# Reading a nanobody interface, change by change

The target is a cupin type-2 domain-containing protein from Gluconobacter wancherniae: MRALFVSIVALSAPALAHAQHLDASKVSVIHPKSGVDMQELLGQGAALNSARQSIARFSIAPGTEYPESYNRASEEIFIVIAGRGTVWLDGKAQSLNTGDLVKIAPGVRHKVRADANVALSFYAISAPPFRPDDYVQTH

The starting binder is a 116-residue nanobody (VHH): QVQLVESGGGLVRTGGSLRLSCAASGSGVSIMLVKWYRQAPGLQREWIATILNADRKKYASSVEGRFTGSRENEETVYLYLNNLEPEDTAVYYCEVFLRRTWSWYWGQGTQVTVSS

The two are predicted to dock like this:
Amino acid sequence: MRALFVSIVALSAPALAHAQHLDASKVSVIHPKSGVDMQELLGQGAALNSARQSIARFSIAPGTEYPESYNRASEEIFIVIAGRGTVWLDGKAQSLNTGDLVKIAPGVRHKVRADANVALSFYAISAPPFRPDDYVQTH
Amino acid sequence: QVQLVESGGGLVRTGGSLRLSCAASGSGVSIMLVKWYRQAPGLQREWIATILNADRKKYASSVEGRFTGSRENEETVYLYLNNLEPEDTAVYYCEVFLRRTWSWYWGQGTQVTVSS
Repeated sequence: MRALFVSIVALSAPALAHAQHLDASKVSVIHPKSGVDMQELLGQGAALNSARQSIARFSIAPGTEYPESYNRASEEIFIVIAGRGTVWLDGKAQSLNTGDLVKIAPGVRHKVRADANVALSFYAISAPPFRPDDYVQTH
Repeated sequence: QVQLVESGGGLVRTGGSLRLSCAASGSGVSIMLVKWYRQAPGLQREWIATILNADRKKYASSVEGRFTGSRENEETVYLYLNNLEPEDTAVYYCEVFLRRTWSWYWGQGTQVTVSS
């Protein structure tokens, strides 16, 4: 045993920690609130491990709102992959359609709502990666 | 409904030790990150530690070297208080981020009293 390398050896690091491909259908879905599904796809400790950014997938049921928050340091990007809805950025409403991007600077309060009769799905990308101590709920 | 319960406080002499615990109750809880705070009488609540995992821990300078945070399992975390001094007398609080609800929650607080 080389005692010098015991703490350095990334020994048989879990296959998940080195994965380069993800079948998102295999990722656990959590439910932060009724009508909101979330999957942690990429980030520190996520299915695709990354120290540089985070990616989560959200699905928001018709007429459902995800509450307001902001990030202290991370820039966040929404990429709308299905449906329609509204995002508020510091209280200012902006319609969301499939294919739209939203850039959310650090400190910008944001919330999102699916339209009354169609679900809204989007990726949320954060850089630096999401950290709970960077996340501020304002609602 | 999620509830957090701190325990392990009490009366201890100067130089003594205590272990505080913070346990989440409720369906499907998983603590992603814990912060520890304390509030001495007449003062504002003071941050003292942030614990993500074994390799990522931060402490306020007032407690570094004496206090150690650790995780027992996904529902329970500890704060070990060593070499306690009367100035450490305070109500100690945990604040945890739970993965299932993607939200922060406060514990109710536990009193630590350090006698001379």

Residues are numbered sequentially along each chain, with no antibody numbering scheme. Every structure and outcome here comes from computation, and none has been measured.

The site centres on the target's Phe130, in a loop, and Pro132, in a helix. From the binder's CDR1, Met32 rests against both and Leu33 against the proline. From CDR3, Phe97 covers the same pair and target Tyr135, while Trp104 lies on target Pro132 and Asp133. Binder Trp102 stretches across a largely nonpolar surface, and binder Arg99 forms a salt bridge with target Glu40.

Each variant is built on the running best, initially the starting design, and is compared with it. Only improvements carry forward.

## Variant 1: T101S

Does T101S tend to improve binding or spoil it?

Prediction: It seems to do neither.

Binder Thr101, in CDR3, only grazes target Pro32, and serine does the same. The methyl group that distinguishes them appears to contribute little. Threonine stays.

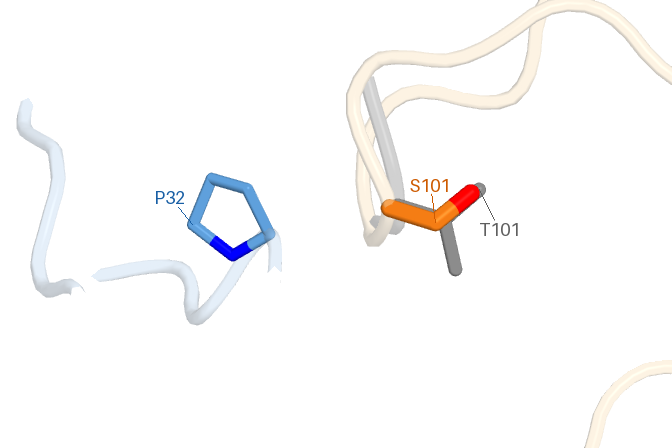
T101S beside target Pro32, with the old side chain gray, the new one orange and the target blue. Each close-up shows one of several predicted models, with close polar atoms joined by dashes; a bond that most other predictions lack is treated as absent in the text.

## Variant 2: R56P/F97Y

How does R56P/F97Y affect the thermodynamic favourability of binding?

Prediction: It goes down sharply.

Binder Arg56, in CDR2, brushes target Gln44 and Arg131, while Phe97 sits on target Phe130, Pro132 and Tyr135. With both replaced, no reliable pose emerges. Proline may strain the backbone, or tyrosine's hydroxyl may suit the nonpolar patch poorly; this pair cannot separate the two.

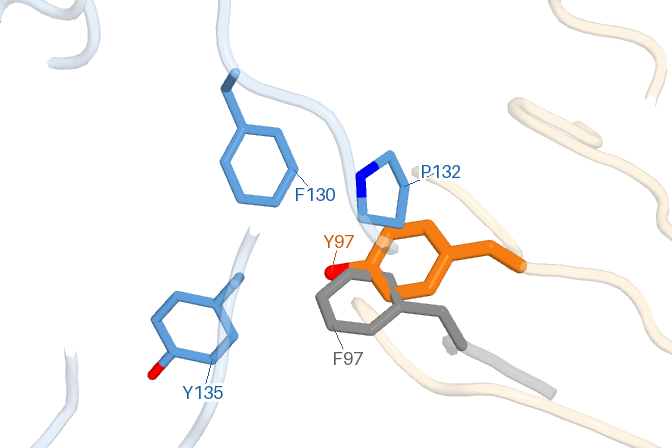
F97Y with target Phe130, Pro132 and Tyr135.

## Variant 3: L33V/T101S/S103P/W104F

Does L33V/T101S/S103P/W104F improve affinity?

Prediction: No, modelled affinity drops steeply.

Binder Leu33 and Trp104, both resting on target Pro132, become smaller, and proline replaces Ser103, which hydrogen-bonds to target Gln137. The binder can no longer be placed with confidence. Since T101S alone is neutral, suspicion falls on the other three changes as a group.

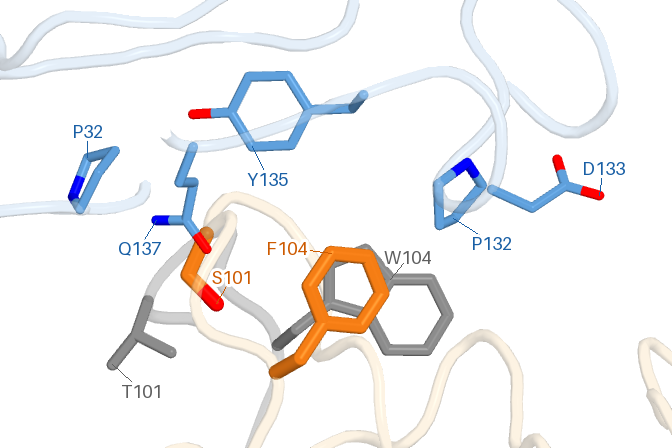
W104F and T101S, overlaid on the earlier pose, with target Pro32, Pro132, Asp133, Tyr135 and Gln137.

## Variant 4: F97S/R100F

What is the expected effect of F97S/R100F?

Prediction: It is expected to diminish binding greatly.

Serine removes the binder's ring from target Phe130, Pro132 and Tyr135. A new ring arrives at CDR3 position 100, where arginine only skims target Ile30, His31 and Pro32. No dependable complex results, suggesting that a peripheral aromatic cannot stand in for a central one.

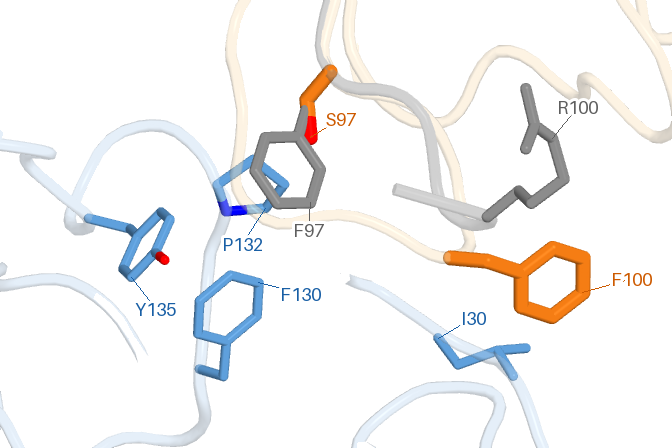
F97S and R100F, overlaid on the earlier pose, with target Ile30, Phe130, Pro132 and Tyr135.

## Variant 5: F97L/R99G

If the running best acquires F97L/R99G, which way does binding move?

Prediction: Probably nowhere; it stays about flat.

The binder gives up Phe97's packing and Arg99's salt bridge to target Glu40, and settles into a different pose. Leu97 now grazes target Ser59, and Gly99 makes a backbone hydrogen bond to target Arg57. A tie reached in another pose does not show that the original contacts are dispensable. Neither change is kept.

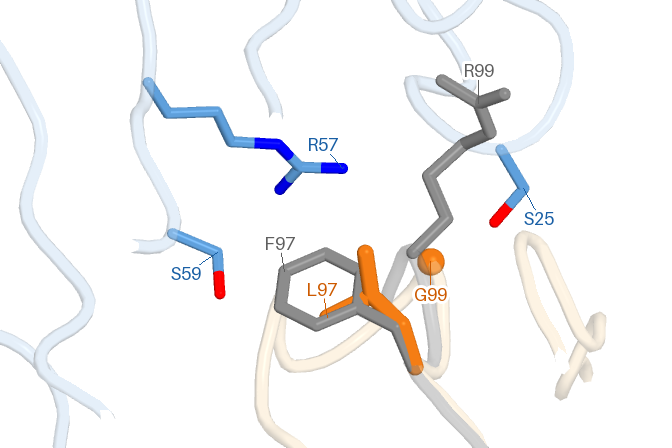
F97L and R99G with target Ser25, Arg57 and Ser59, the old binder overlaid on the new pose.

## Variant 6: F97A

Is F97A likely to improve binding or spoil it?

Prediction: It tends to spoil it badly.

Alanine lacks the ring that meets target Phe130, Pro132 and Tyr135, and the pose becomes uncertain. This change stands alone, so the loss belongs to binder position 97. A methyl group is presumably too small to cover that surface.

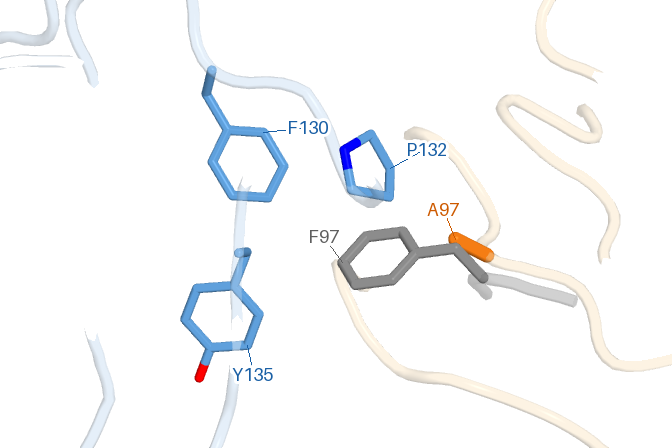
F97A with target Phe130, Pro132 and Tyr135.

## Variant 7: L33Y/R56K/F97R/S103P

What happens to the favourability of binding with L33Y/R56K/F97R/S103P?

Prediction: It falls a long way.

No trustworthy pose remains. Binder Arg97 would bring charge to a nonpolar patch, Tyr33 would add bulk at target Pro132, and Pro103 displaces the partner of target Gln137. Any of these could hurt, while R56K at least preserves its charge.

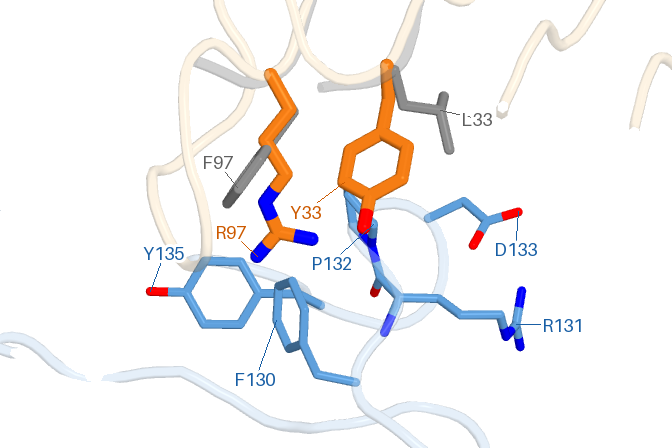
F97R and L33Y, overlaid on the earlier pose, with target Phe130, Arg131, Pro132, Asp133 and Tyr135.

## Variant 8: K35R/R100G/W102E/S103R

Does affinity rise with K35R/R100G/W102E/S103R?

Prediction: No, computed affinity falls heavily.

Binder Trp102 spans target Ile30, Pro32, Met38, Glu40, Phe130 and Tyr135. Glutamate removes that broad ring and would put a negative charge near Glu40, a plausible reason why no clear pose survives. Binder Lys35 and Arg100 make only light contacts, but they and the hydrogen-bonding Ser103 change too, so the cause is not isolated.

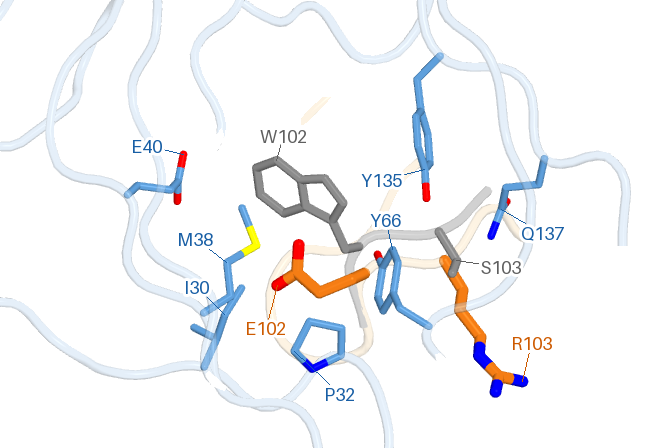
W102E and S103R, overlaid on the earlier pose, with target residues including Ile30, Met38, Glu40 and Gln137.

## Variant 9: M32R

In short, what should we expect from M32R?

Prediction: It is expected to have essentially no effect.

Binder Met32 lies against target Phe130 and Pro132. Arginine keeps the proline contact and trades the other for a salt bridge to target Glu40 and a hydrogen bond to the backbone of target Gln44. The new bonds may merely repay the lost packing and the cost of stripping water from a charge. Methionine stays.

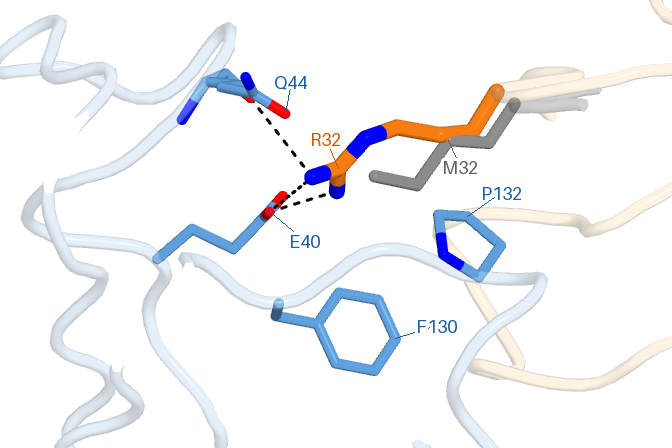
M32R with target Glu40, Gln44, Phe130 and Pro132.

## Variant 10: R56H/F97L/R99K/T101Y

Suppose we introduce R56H/F97L/R99K/T101Y: where does binding go?

Prediction: Far downward, most likely.

Two lightly engaged binder positions, 56 and 101, change along with two well-engaged ones, and the complex cannot be modelled confidently. Leucine lacks Phe97's flat face, and lysine may pair with target Glu40 less well than Arg99 does. Their separate shares are unknown.

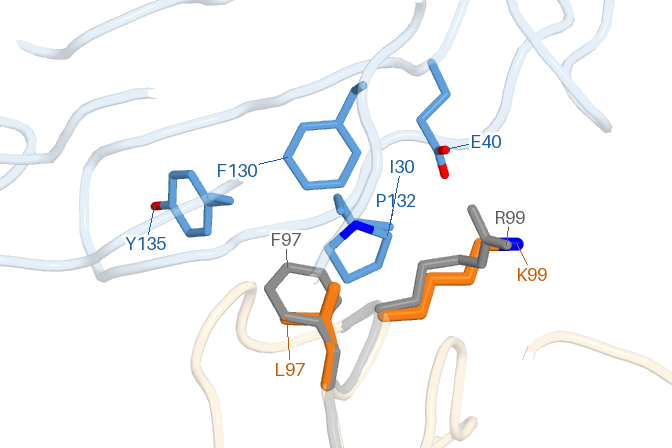
F97L and R99K, overlaid on the earlier pose, with target Ile30, Glu40, Phe130, Pro132 and Tyr135.

## Variant 11: R56S

Does R56S tend to help binding or harm it?

Prediction: It tends to help.

Binder Arg56 hardly reaches target Gln44 and Arg131, whereas serine hydrogen-bonds to Arg131. A small neutral hydroxyl is probably a better neighbour for that arginine than another positive charge.

The interface also adjusts. Binder Leu52 now meets target Arg131, and binder Asn53 and Arg99 hydrogen-bond to target Gln44, the latter to its backbone. Binder Phe97 and Trp102 release target Tyr135, and Trp104 loses its hydrogen bond to the backbone of target Pro132. R56S joins the running best.

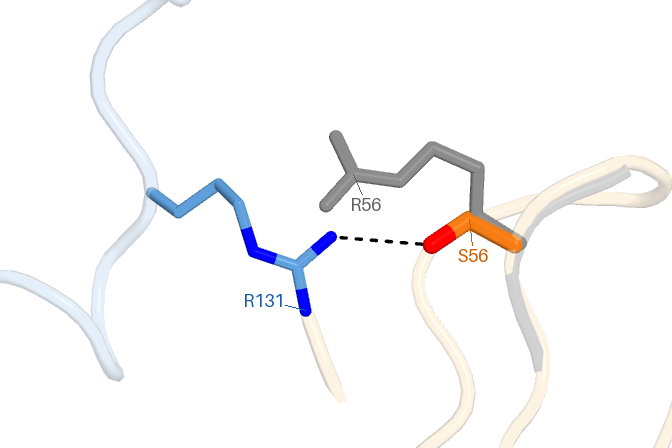
R56S with target Arg131, the old binder overlaid on the new pose.

## Variant 12: T50S/L52V/N53R/R100L

How does the favourability of binding respond to T50S/L52V/N53R/R100L?

Prediction: It goes down.

In CDR2, Ser50 and Val52 make no lasting contact, and Arg53 only brushes target Gln44, where asparagine has a hydrogen bond. Binder Leu100 stays peripheral. The bonds from Ser56 to target Arg131 and from Arg99 to target Gln44 also vanish. Phe97 regains target Tyr135 and Trp104 its hydrogen bond, but this apparently cannot offset a looser CDR2.

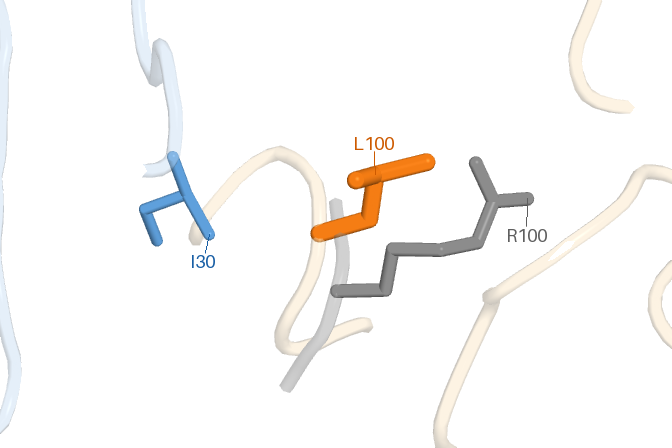
R100L beside target Ile30.

## Variant 13: F97Y

Does F97Y by itself improve affinity?

Prediction: No, predicted affinity drops severely.

Binder Phe97 rests on target Phe130 and Pro132, and adding a single hydroxyl leaves no convincing pose. The ring's tip may have no room for it, or no hydrogen-bonding partner. F97Y could therefore be enough to explain variant 2, although the background differs.

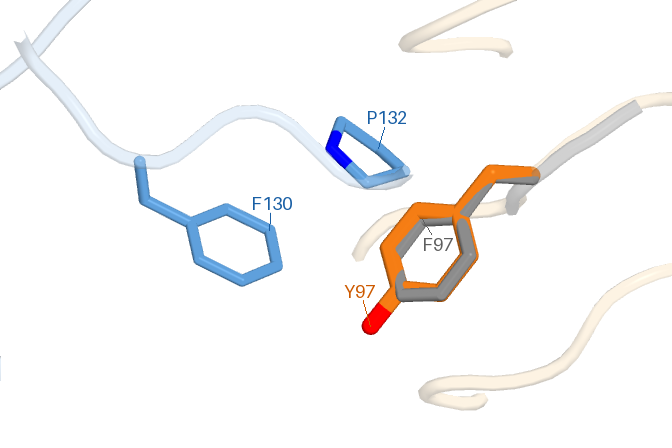
F97Y, overlaid on the earlier pose, with target Phe130 and Pro132.

## Variant 14: T50S/R100I/W102L/W104R

What effect do you expect from T50S/R100I/W102L/W104R?

Prediction: It is expected to weaken binding greatly.

Binder Thr50 and Arg100 touch the target only lightly, but both contacting CDR3 tryptophans go too. Leucine offers much less surface than Trp102, and arginine puts a charge where Trp104 meets target Pro132. Together these losses plausibly explain why the binder finds no reliable placement.

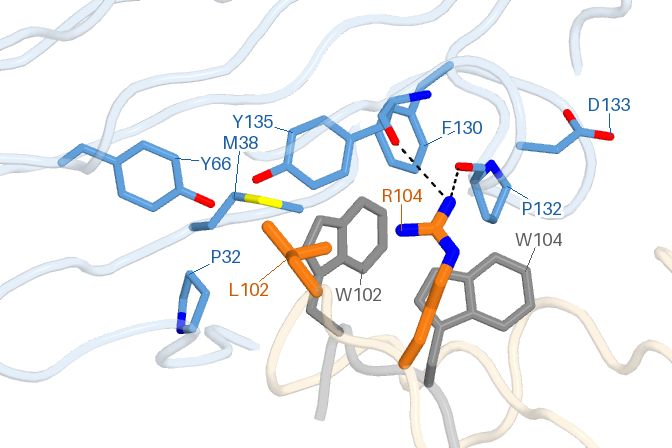
W102L and W104R with target residues including Pro32, Met38, Phe130 and Pro132.

## Variant 15: M32F/L52F

If the running best takes on M32F/L52F, in which direction does binding move?

Prediction: Upward, most likely.

Binder Phe32 keeps methionine's contacts with target Phe130 and Pro132, perhaps fitting their rings better with its rigid face. Phe52 keeps leucine's contact with target Arg131 and adds Gln44. Binder Asn53 loses its hydrogen bond, and Arg99 its packing against target Glu40, though the salt bridge persists. Both changes carry forward, and neither can take sole credit.

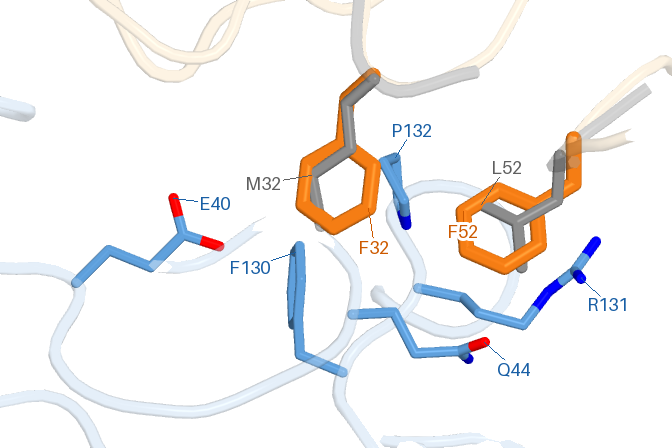
M32F and L52F with target Glu40, Gln44, Phe130, Arg131 and Pro132.

## Variant 16: F52I/R100E

Would F52I/R100E improve binding or spoil it?

Prediction: It appears to do neither.

Binder Ile52 meets target Gln44 and Arg131 as phenylalanine does, so a ring seems unnecessary there. Glu100, like arginine, only skims target Ile30, which may be why the charge reversal is tolerated. Binder Phe97 loses its packing against target Phe130. The running best is unchanged.

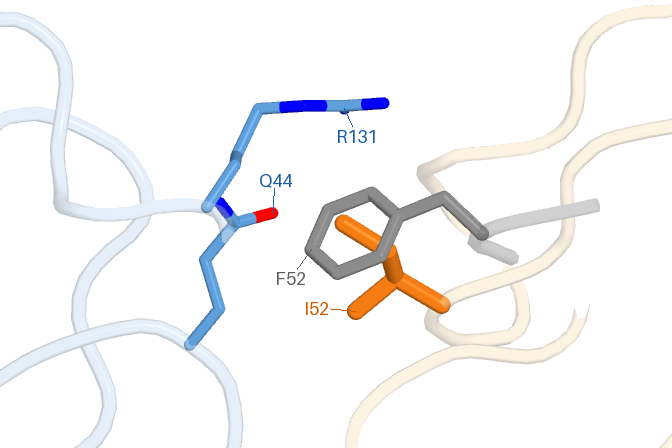
F52I with target Gln44 and Arg131.

## Variant 17: T50Q/F52W/R100L/W102D

How is the favourability of binding affected by T50Q/F52W/R100L/W102D?

Prediction: It goes down steeply.

Short, charged aspartate replaces binder Trp102 against target Ile30, Pro32, Met38, Glu40 and Phe130, and no credible pose is found. This echoes the other variants lacking that tryptophan, although larger side chains at binder positions 50 and 52 might also crowd target Arg131.

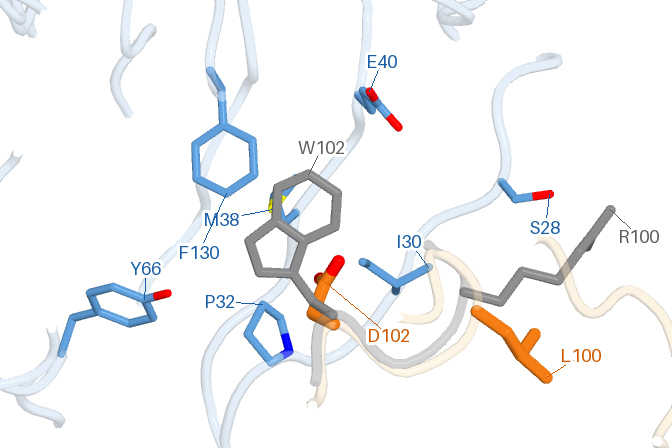
W102D and R100L, overlaid on the earlier pose, with target residues including Ile30, Pro32, Met38, Glu40 and Phe130.

## Variant 18: F52I/K57T/F97W/R100E

Does F52I/K57T/F97W/R100E improve affinity?

Prediction: Yes, modelled affinity improves.

Binder Trp97 lies on target Pro132 and Tyr135, where phenylalanine meets Phe130 and Pro132. Binder Trp102 gains a hydrogen bond to target Tyr66 and stops packing against Glu40. Ile52 and Glu100 retain their predecessors' contacts, and binder position 57 has no lasting contact before or after.

Since F52I/R100E is neutral in variant 16, the gain points to F97W or K57T. The larger ring is the likelier source because it touches the target, but no variant isolates it. All four changes are kept.

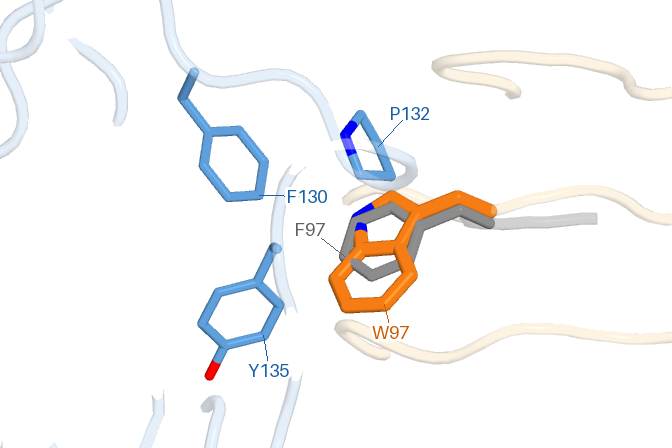
F97W with target Phe130, Pro132 and Tyr135.

## M32F/L52I/R56S/K57T/F97W/R100E together

Variant 18 is the best design overall. It has a confidently modelled interface and is predicted to bind far better than the start.

Its sequence is: QVQLVESGGGLVRTGGSLRLSCAASGSGVSIFLVKWYRQAPGLQREWIATIINADSTKYASSVEGRFTGSRENEETVYLYLNNLEPEDTAVYYCEVWLRETWSWYWGQGTQVTVSS

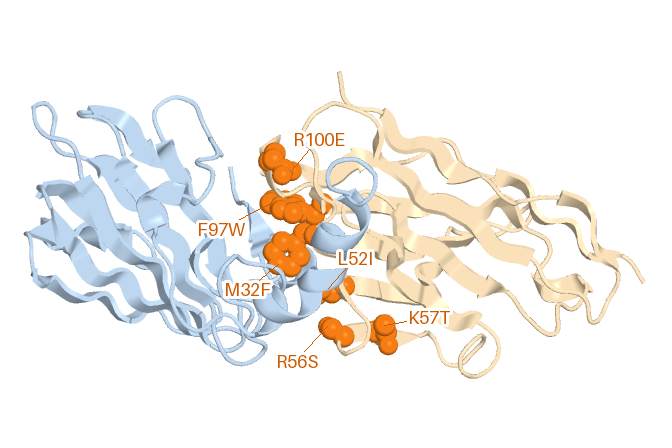
The whole final complex, with the target pale blue, the binder pale orange and side chains that differ from the start as orange spheres.

## What does this target want from a binder?

The predictions favor broad nonpolar cover over target Phe130 and Pro132, supplied by binder Phe32, Leu33, Trp97, Trp102 and Trp104. In this pose, position 97 suits phenylalanine or tryptophan. Alanine and tyrosine each fare far worse, and leucine holds level only with a second change and a different pose. Trp102 also covers target Ile30, Pro32 and Met38 and bonds to Tyr66. Every variant replacing Trp102 or Trp104 fares far worse, though always with other changes present.

Around that core, they favor a small hydrogen-bonding serine at binder position 56, facing target Arg131, and a sizeable hydrophobe such as isoleucine or phenylalanine at 52, against target Gln44 and Arg131. Binder Arg99 supplies the partner for target Glu40. Positions 100 and 101 appear more forgiving.

The predictions argue against shrinking the central aromatics or giving them a charge or hydroxyl, and against trimming CDR2 until it loses contact with target Arg131. They also caution against assuming that more polar bonds mean a better design: Arg32 adds them with no predicted gain.